Researcher: The target is an Hpt domain-containing protein from Jannaschia: MIDTERIAELQAEIGAEDLSCIVSVYLEEARATLAQIAAGLTEEDHARAIHFLRSGALNIGLSGVADVAGKMTCRAASSRDDCADRFRDVLDHTMAEVTDSLA

The starting antibody Fv, numbered sequentially along each chain, is: VH: EVQLQQSGADLVKPGASVKLSCTASGFSLILYYIHWVKQRPEQGLEWIGRILFRYGVAKYDPKFQGKATITTDTSSNTAYLQLSSLTSEDTAVYYCASESLFNPGAADYWGQGTSVTVSS VL: DIQMTQSPASLSASVGETVTITCRASGNIDNELAWYQQKQGKSPQLLVYSASILADGVPSRFSGSGSGTQYSLKINSLQPEDFGSYYCQHDEGSRFTFGGGTKLEIK

Co-folded model of the target and the binder:
């Protein structure tokens, strides 16, 4: 779920408490973005949402979130809720894994 | 309104130092990188470096190591670029630009630029 | 280190024409490329990021494309406000590398 090398780099630069806070803020915004995807987005806004979920996650070491975002095609109304639920499970487990890594 | 506001033009002598400022209004820089970019007259854009605003973690292009120092003041939502040992090669417009930590890859907001003129 | 080669260095075109500006990377950059517009006397403004995603508020006549080492910015039906300079930019770990620029002038 996480890129341990990237997490260690960030922890050395900003400390464990601040990194945990940044990850928590990102995951909260990711859940909001996922809700927008589930409600339906234009093609352009969907691309912007996927960039946030993938590239943003990579930048802070959340490789599991980035991987799911890179495989996501939740554009069709019939699949949006199921994709959102699977992605939400990854988000929920990611915070716990980051917390354990920083302990 | 979201903007980056930069300090005013500076006329300085060779060998001196100058410190430029970049203040965000309408948004917090807490989760941003601030980049500094140089543009000499009629020339292209040169990346100087960037800082992770909240934490003061700066990185530089090797060409600007020792020339440029990037710092922040979180209480005033301001980033700074200090240029030392000025020469005529430092005469340029200097831009600050913001990059979201969560939407990386490009600078989404740019300051208006600060003109620095080094005259002998 | 990745180097960005932008072409052409300058270009003349008329209002209503379609133009294409290219940017070549010295190695694969996996769509980590942005395009900026700089009007004369103004600061740069983001047009495209991640090779093909339009920034918010950018007119749909702008489009970015490409993959691997070759990328393009296309401007359909040029408007008077589109003249100025254009820069590509590669990002690697929040370190930026700019192309040399393309000056787009009115014919």
């Amino acid at each position: 779920m996480i890129d341990t090398e990237r997490i260690a780099e960030l922890q050395a630069e900003i400390g464990a408490e601040d990194l945990s806070c940044i990850v928590s803020v990102y995951l909260e915004e990711a859940r909001a973005t996922l809700a927008q995807i589930a409600a339906g987005l234009t093609e352009e806004d969907h691309a912007r949402a996927i960039h946030f979920l993938r590239s943003g996650a990579l930048n802070i070491g959340l490789s599991g979130v980035a991987d799911v975002a890179g495989k996501m095609t939740c554009r069709a109304a019939s699949s949006r809720d199921d994709c959102a639920d699977r992605f939400r499970d990854v988000l929920d487990h990611t915070m716990a894994e980051v917390t354990d890594s920083l302990a | 309104e979201v903007q980056l506001q930069q300090s005013g033009a500076d006329l300085v002598k060779p060998g001196a130092s100058v410190k430029l400022s970049c203040t965000a209004s309408g948004f917090s820089l807490i989760l941003y990188y601030i980049h500094w970019v140089k543009q000499r007259p009629e020339q292209g854009l040169e990346w100087i470096g960037r800082i992770l605003f909240r934490y003061g973690v700066a990185k530089y292009d090797p060409k600007f190591q020792g020339k440029a120092t990037i710092t922040t003041d979180t209480s005033s939502n301001t980033a700074y670029l200090q240029l030392s040992s000025l020469t005529s090669e430092d005469t340029a417009v200097y831009y600050c630009a913001s990059e979201s930590l969560f939407n990386p890859g490009a600078a989404d907001y740019w300051g208006q630029g600060t003109s620095v003129t080094v005259s002998s | 280190d990745i180097q960005m080669t932008q072409s052409p260095a300058s270009l003349s075109a008329s209002v209503g024409e379609t133009v294409t500006i290219t940017c070549r990377a010295s190695g694969n950059i996996d769509n980590e490329l942005a395009w900026y517009q700089q009007k004369q006397g103004k600061s740069p403004q983001l047009l495209v990021y991640s090779a093909s995603i339009l920034a918010d508020g950018v007119p749909s006549r702008f489009s970015g494309s490409g993959s691997g080492t070759q990328y393009s910015l296309k401007i359909n039906s040029l408007q008077p406000e589109d003249f100025g300079s254009y820069y590509c930019q590669h990002d690697e770990g929040s370190r930026f590398t700019f192309g040399g620029g393309t000056k787009l002038e009115i014919k």

Modeller: Every structure and binding outcome here comes from prediction, with nothing measured.

Researcher: Heavy-chain A106, in CDR-H3, has no stable contact with the target. What does A106Y do?

Modeller: It is predicted to be beneficial, and this variant becomes the parent. The tyrosine lies against target H51, while light-chain I53 loses that contact. The ring probably covers histidine surface that alanine cannot reach.

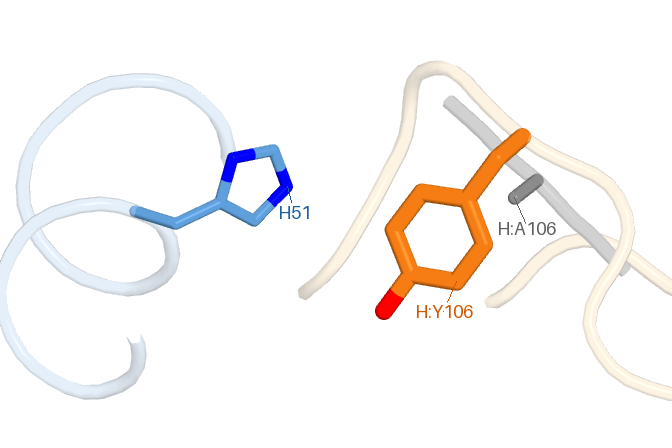
Heavy-chain A106Y beside target H51, with the old side chain gray, the new one orange and target residues blue. The close-ups each come from a single predicted structure, whose polar contacts are dashed; some don't hold up in repeat predictions, and the text doesn't count them.

Researcher: Heavy-chain Y55, in CDR-H2, rests on target I14, D18 and I22, and light-chain framework Y49 on target H51. What about Y55F with Y49F?

Modeller: The pair is predicted to be beneficial and carries forward. Both rings keep their partners. Heavy-chain R54 gains a salt bridge to target D18, and heavy-chain N103 leaves target H51. Shedding a hydroxyl may suit the isoleucine patch, but the swaps share the credit.

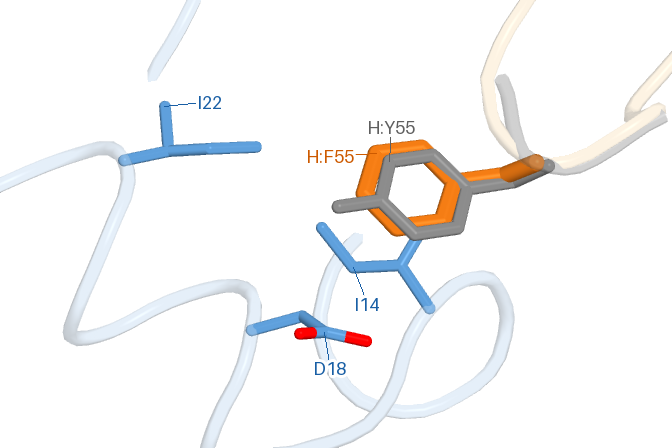
Heavy-chain Y55F with target I14, D18 and I22.

Researcher: Heavy-chain Y33, in CDR-H1, grazes target R6 and N59, and heavy-chain L52 grazes target I14. How do Y33I and L52V fare?

Modeller: They are predicted to be strongly deleterious. Neither new residue holds a contact, and salt bridges to target E9 and R54 disappear. The smaller side chains may leave neighbouring loops less supported.

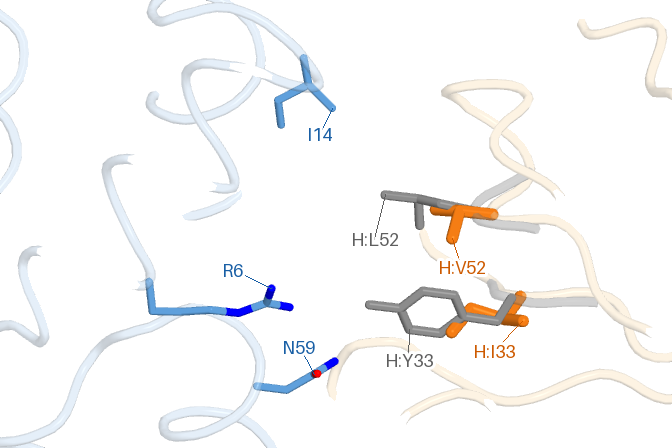
Heavy-chain Y33I and L52V with target R6, I14 and N59.

Researcher: Heavy-chain F102 sits among target I22, V25, Y26, E29 and F52, while light-chain A55 brushes target R48. Suppose they become F102I and A55W?

Modeller: That variant is predicted to be strongly deleterious. The isoleucine retains only target Y26, and the tryptophan finds no lasting partner. This largely hydrophobic pocket probably needs a broad ring, though the tryptophan may also cost something.

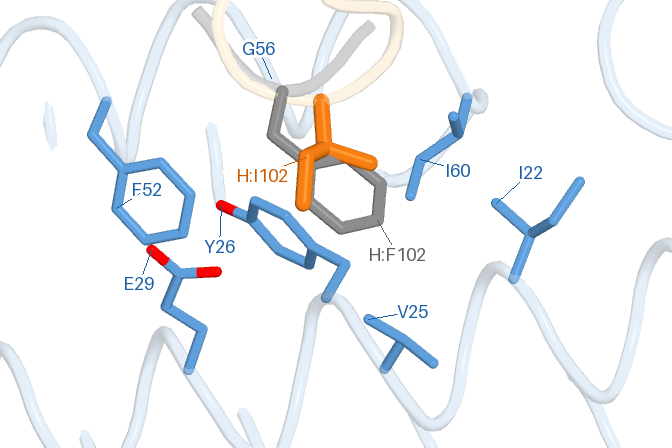
Heavy-chain F102I with target I22, V25, Y26, E29 and F52.

Researcher: Heavy-chain R54 forms a salt bridge with target D18, and light-chain D56 with target R48. What about R54I and D56R?

Modeller: Together they are predicted to be deleterious. The isoleucine loses contact. The new arginine pairs with target D45 but also lies against target R48, so repulsion may offset the new bridge.

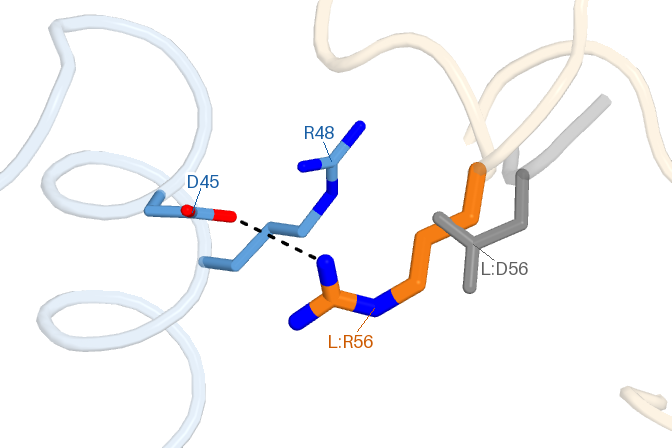
Light-chain D56R with target D45 and R48.

Researcher: Heavy-chain F55 covers target I14, D18 and I22, and heavy-chain N103 touches target F52. What follows from F55Y with N103D?

Modeller: The effect is predicted to be strongly deleterious. The tyrosine keeps the same partners and the aspartate hydrogen-bonds to target H51, but heavy-chain R54 loses its bridge to target D18. Partly burying a charge may be costly, although the restored hydroxyl could contribute.

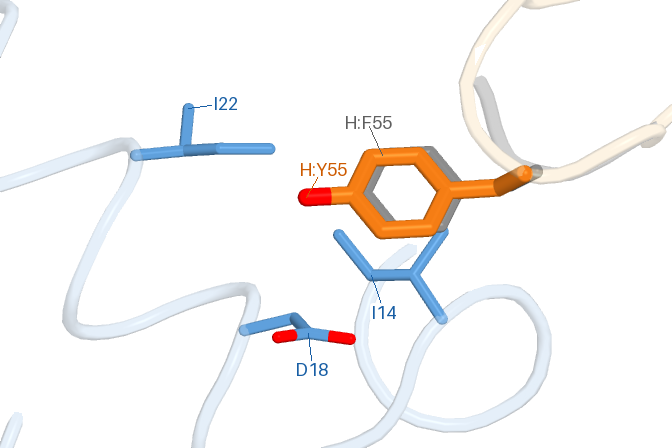
Heavy-chain F55Y with target I14, D18 and I22.

Researcher: Heavy-chain L52 only skims target I14, as light-chain A55 does target R48. How about L52W and A55G?

Modeller: This combination is predicted to be beneficial, giving a new parent. The tryptophan settles against target L10 and I14, while the glycine remains peripheral. Better hydrophobic coverage plausibly outweighs losing the bridge to target D18 and heavy-chain L101's contact with target I60, though neither swap is isolated.

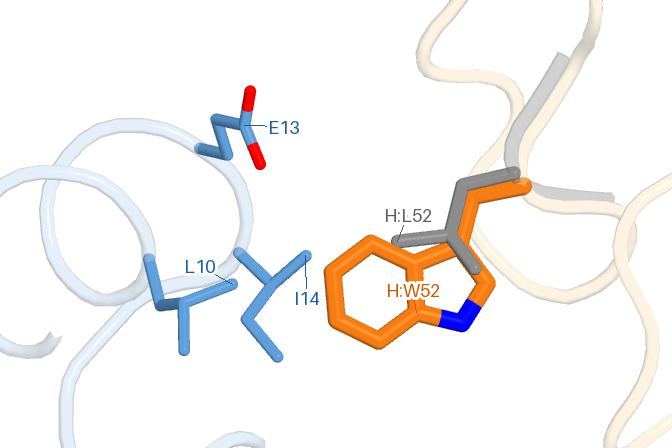
Heavy-chain L52W with target L10, E13 and I14.

Researcher: Light-chain D30 grazes target R54, and light-chain F49 now lies against target R48 and H51. What do D30Y and F49M do?

Modeller: They are predicted to be strongly deleterious. The tyrosine makes no stable contact, and the methionine keeps target R48 but loses H51. Light-chain S50 hydrogen-bonds to that histidine instead, perhaps a poor substitute for a ring.

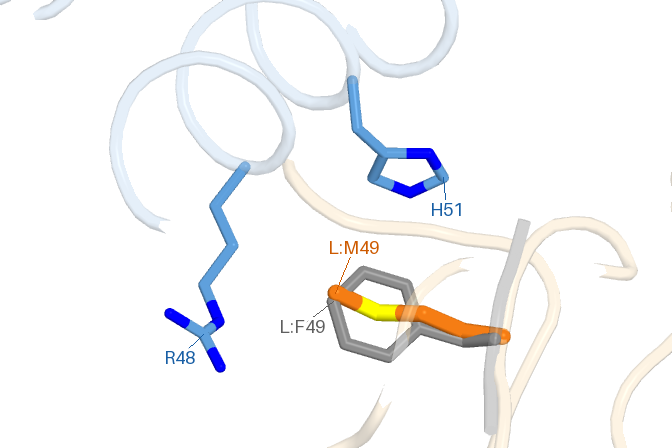
Light-chain F49M with target R48 and H51.

Researcher: Heavy-chain Y33 now hydrogen-bonds to target N59, and heavy-chain F102 occupies the pocket around target Y26. What about Y33A with F102W?

Modeller: The pair is predicted to be strongly deleterious, and no reliable bound arrangement emerges. Alanine cannot make that hydrogen bond and tryptophan may crowd the pocket, but there are no trustworthy contacts to check.

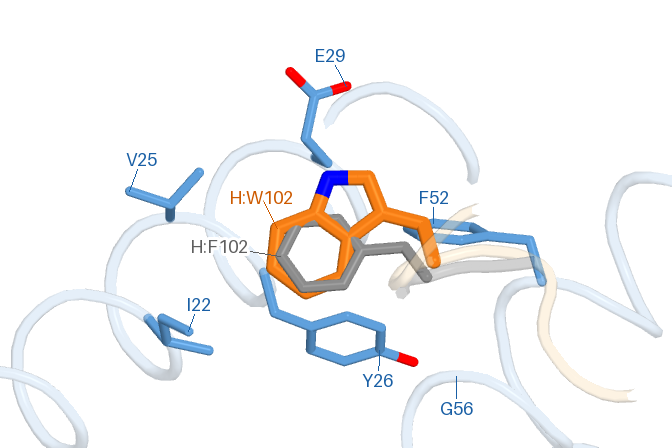
Heavy-chain F102W with target I22, V25, Y26, E29 and F52.

Researcher: Heavy-chain L101 touches target I22, and its backbone bonds to target N59, as heavy-chain Y33's side chain does. And with Y33K and L101R?

Modeller: These too are predicted to be strongly deleterious, leaving the docking uncertain. Positive charges may be unwelcome near target R6 and hydrophobic I22, but that is conjecture.

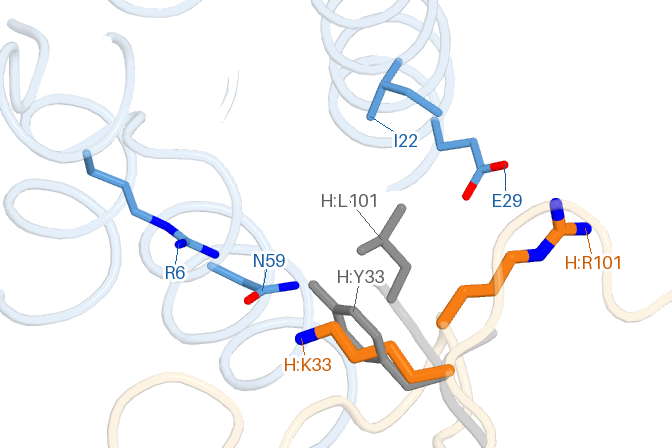
Heavy-chain L101R and Y33K, overlaid on the parent's pose, with target R6, I22, E29 and N59.

Researcher: Light-chain F49 contacts target R48 and H51. What does F49Q do alone?

Modeller: The swap is predicted to be deleterious. Glutamine loses target R48 and only brushes H51, although light-chain S50 gains a hydrogen bond there. This suggests the flat aromatic surface matters.

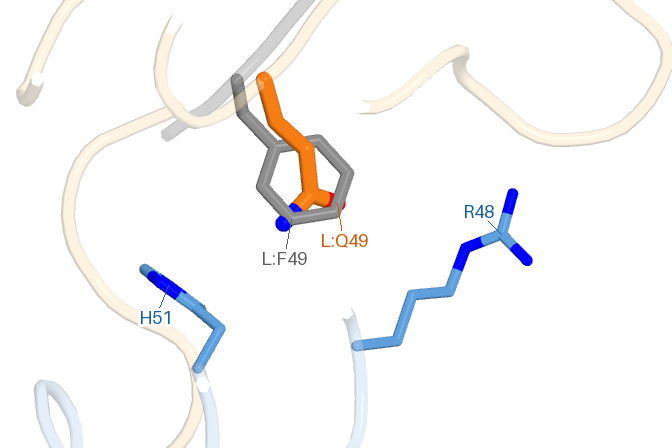
Light-chain F49Q with target R48 and H51.

Researcher: Heavy-chain V57 rests against target E13, and light-chain G55 grazes target R48. How do V57K and G55D fare?

Modeller: Despite the complementary charges, they are predicted to be deleterious. Both keep the old contacts without forming salt bridges, and heavy-chain L101 leaves target I22. The charges may give up water for little return.

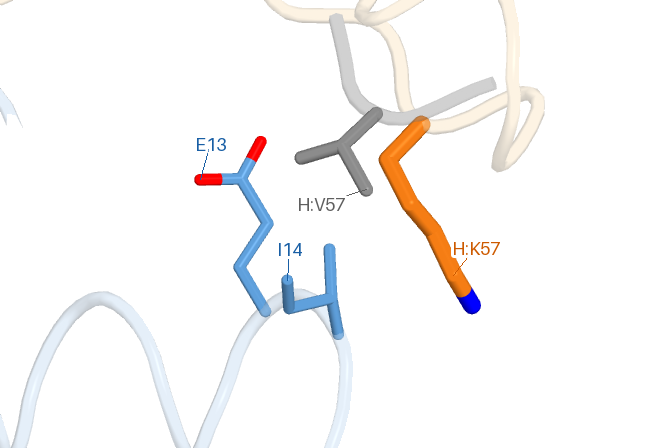
Heavy-chain V57K with target E13 and I14.

Researcher: Heavy-chain F102 contacts target I22, V25, Y26, E29 and F52, and light-chain D30 skims target R54. What about F102Y and D30L?

Modeller: This variant is predicted to be deleterious. The tyrosine hydrogen-bonds to the backbone of target I22 but loses E29, while the leucine stays marginal. The hydroxyl may shift the ring, or removing an acid near target R54 may hurt.

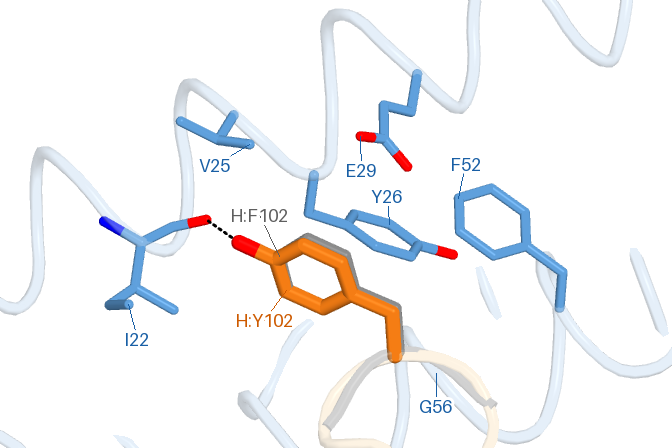
Heavy-chain F102Y with target I22, V25, Y26, E29 and F52.

Researcher: Heavy-chain Y33 bonds to target N59, and light-chain F49 meets target R48 and H51. What happens with Y33T and F49T?

Modeller: The result is predicted to be strongly deleterious. Both threonines lack stable contacts, presumably being too short, and heavy-chain R54 regaining target D18 does not compensate.

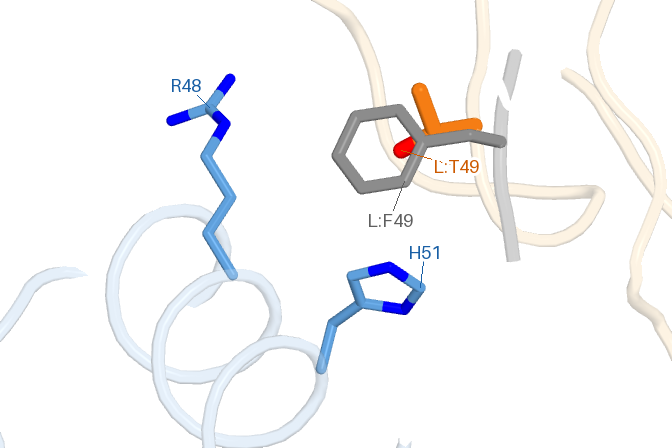
Light-chain F49T with target R48 and H51.

Researcher: Heavy-chain V57 touches target E13, with light-chain G55 just reaching target R48. What about V57Y and G55E?

Modeller: They are predicted to be strongly deleterious. Yet the tyrosine contacts target I14 and hydrogen-bonds to D18, the glutamate bridges to target R48, and target E13 gains polar partners. Heavy-chain L101 does lose target I22, but the contacts do not explain so large a setback.

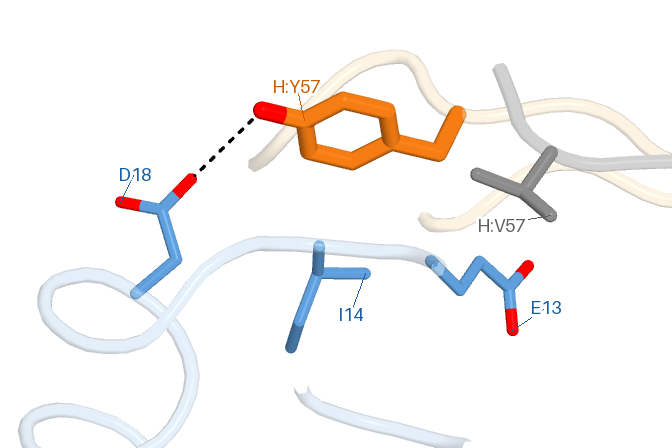
Heavy-chain V57Y with target E13, I14 and D18.

Researcher: Light-chain F49 lies against target R48 and H51. What does F49Y do?

Modeller: It is predicted to be neutral, and the parent stays. Tyrosine keeps target H51, though not R48, so either ring seems adequate. That hints that heavy-chain Y55F drove the earlier paired gain, albeit in a different background.

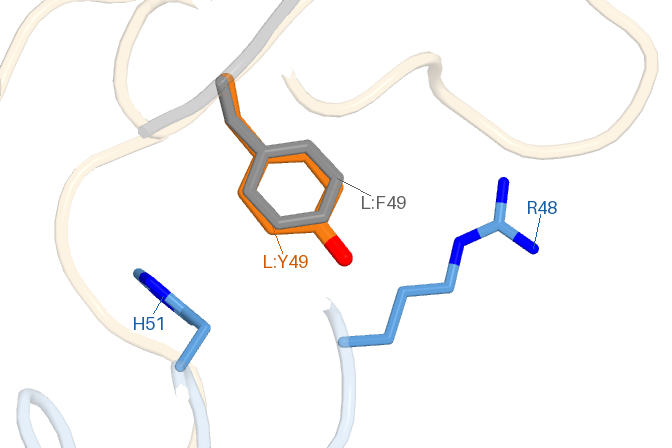
Light-chain F49Y with target R48 and H51.

Researcher: Which design is best overall?

Modeller: The one carrying heavy-chain L52W, Y55F and A106Y with light-chain Y49F and A55G. It is predicted to bind far better than the start, with a confidently modelled interface: VH: EVQLQQSGADLVKPGASVKLSCTASGFSLILYYIHWVKQRPEQGLEWIGRIWFRFGVAKYDPKFQGKATITTDTSSNTAYLQLSSLTSEDTAVYYCASESLFNPGYADYWGQGTSVTVSS VL: DIQMTQSPASLSASVGETVTITCRASGNIDNELAWYQQKQGKSPQLLVFSASILGDGVPSRFSGSGSGTQYSLKINSLQPEDFGSYYCQHDEGSRFTFGGGTKLEIK

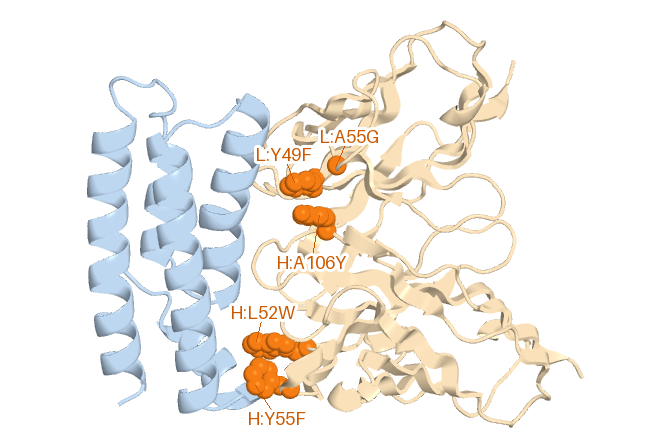
The final complex, target pale blue and binder pale orange, with side chains that differ from the start as orange spheres.

Researcher: What does this target want from a binder?

Modeller: The predictions favor aromatic coverage of its helices: heavy-chain W52 and F55 over target L10, I14 and I22, and heavy-chain F102 in the pocket around target Y26 and F52. Target H51 suits rings at heavy-chain 106 and light-chain 49, the two positions supported by single swaps.

The favored design also holds target N59 through heavy-chain Y33 and the L101 backbone, and target H51 through the heavy-chain P104 backbone. Heavy-chain K59 pairs with target E9, and light-chain E32 and D56 with target R54 and R48.

The predictions discourage a non-aromatic residue at light-chain 49. From paired swaps, they also caution against replacing heavy-chain Y33 or F102, placing arginine beside target R48, or adding charges simply because a polar partner is nearby.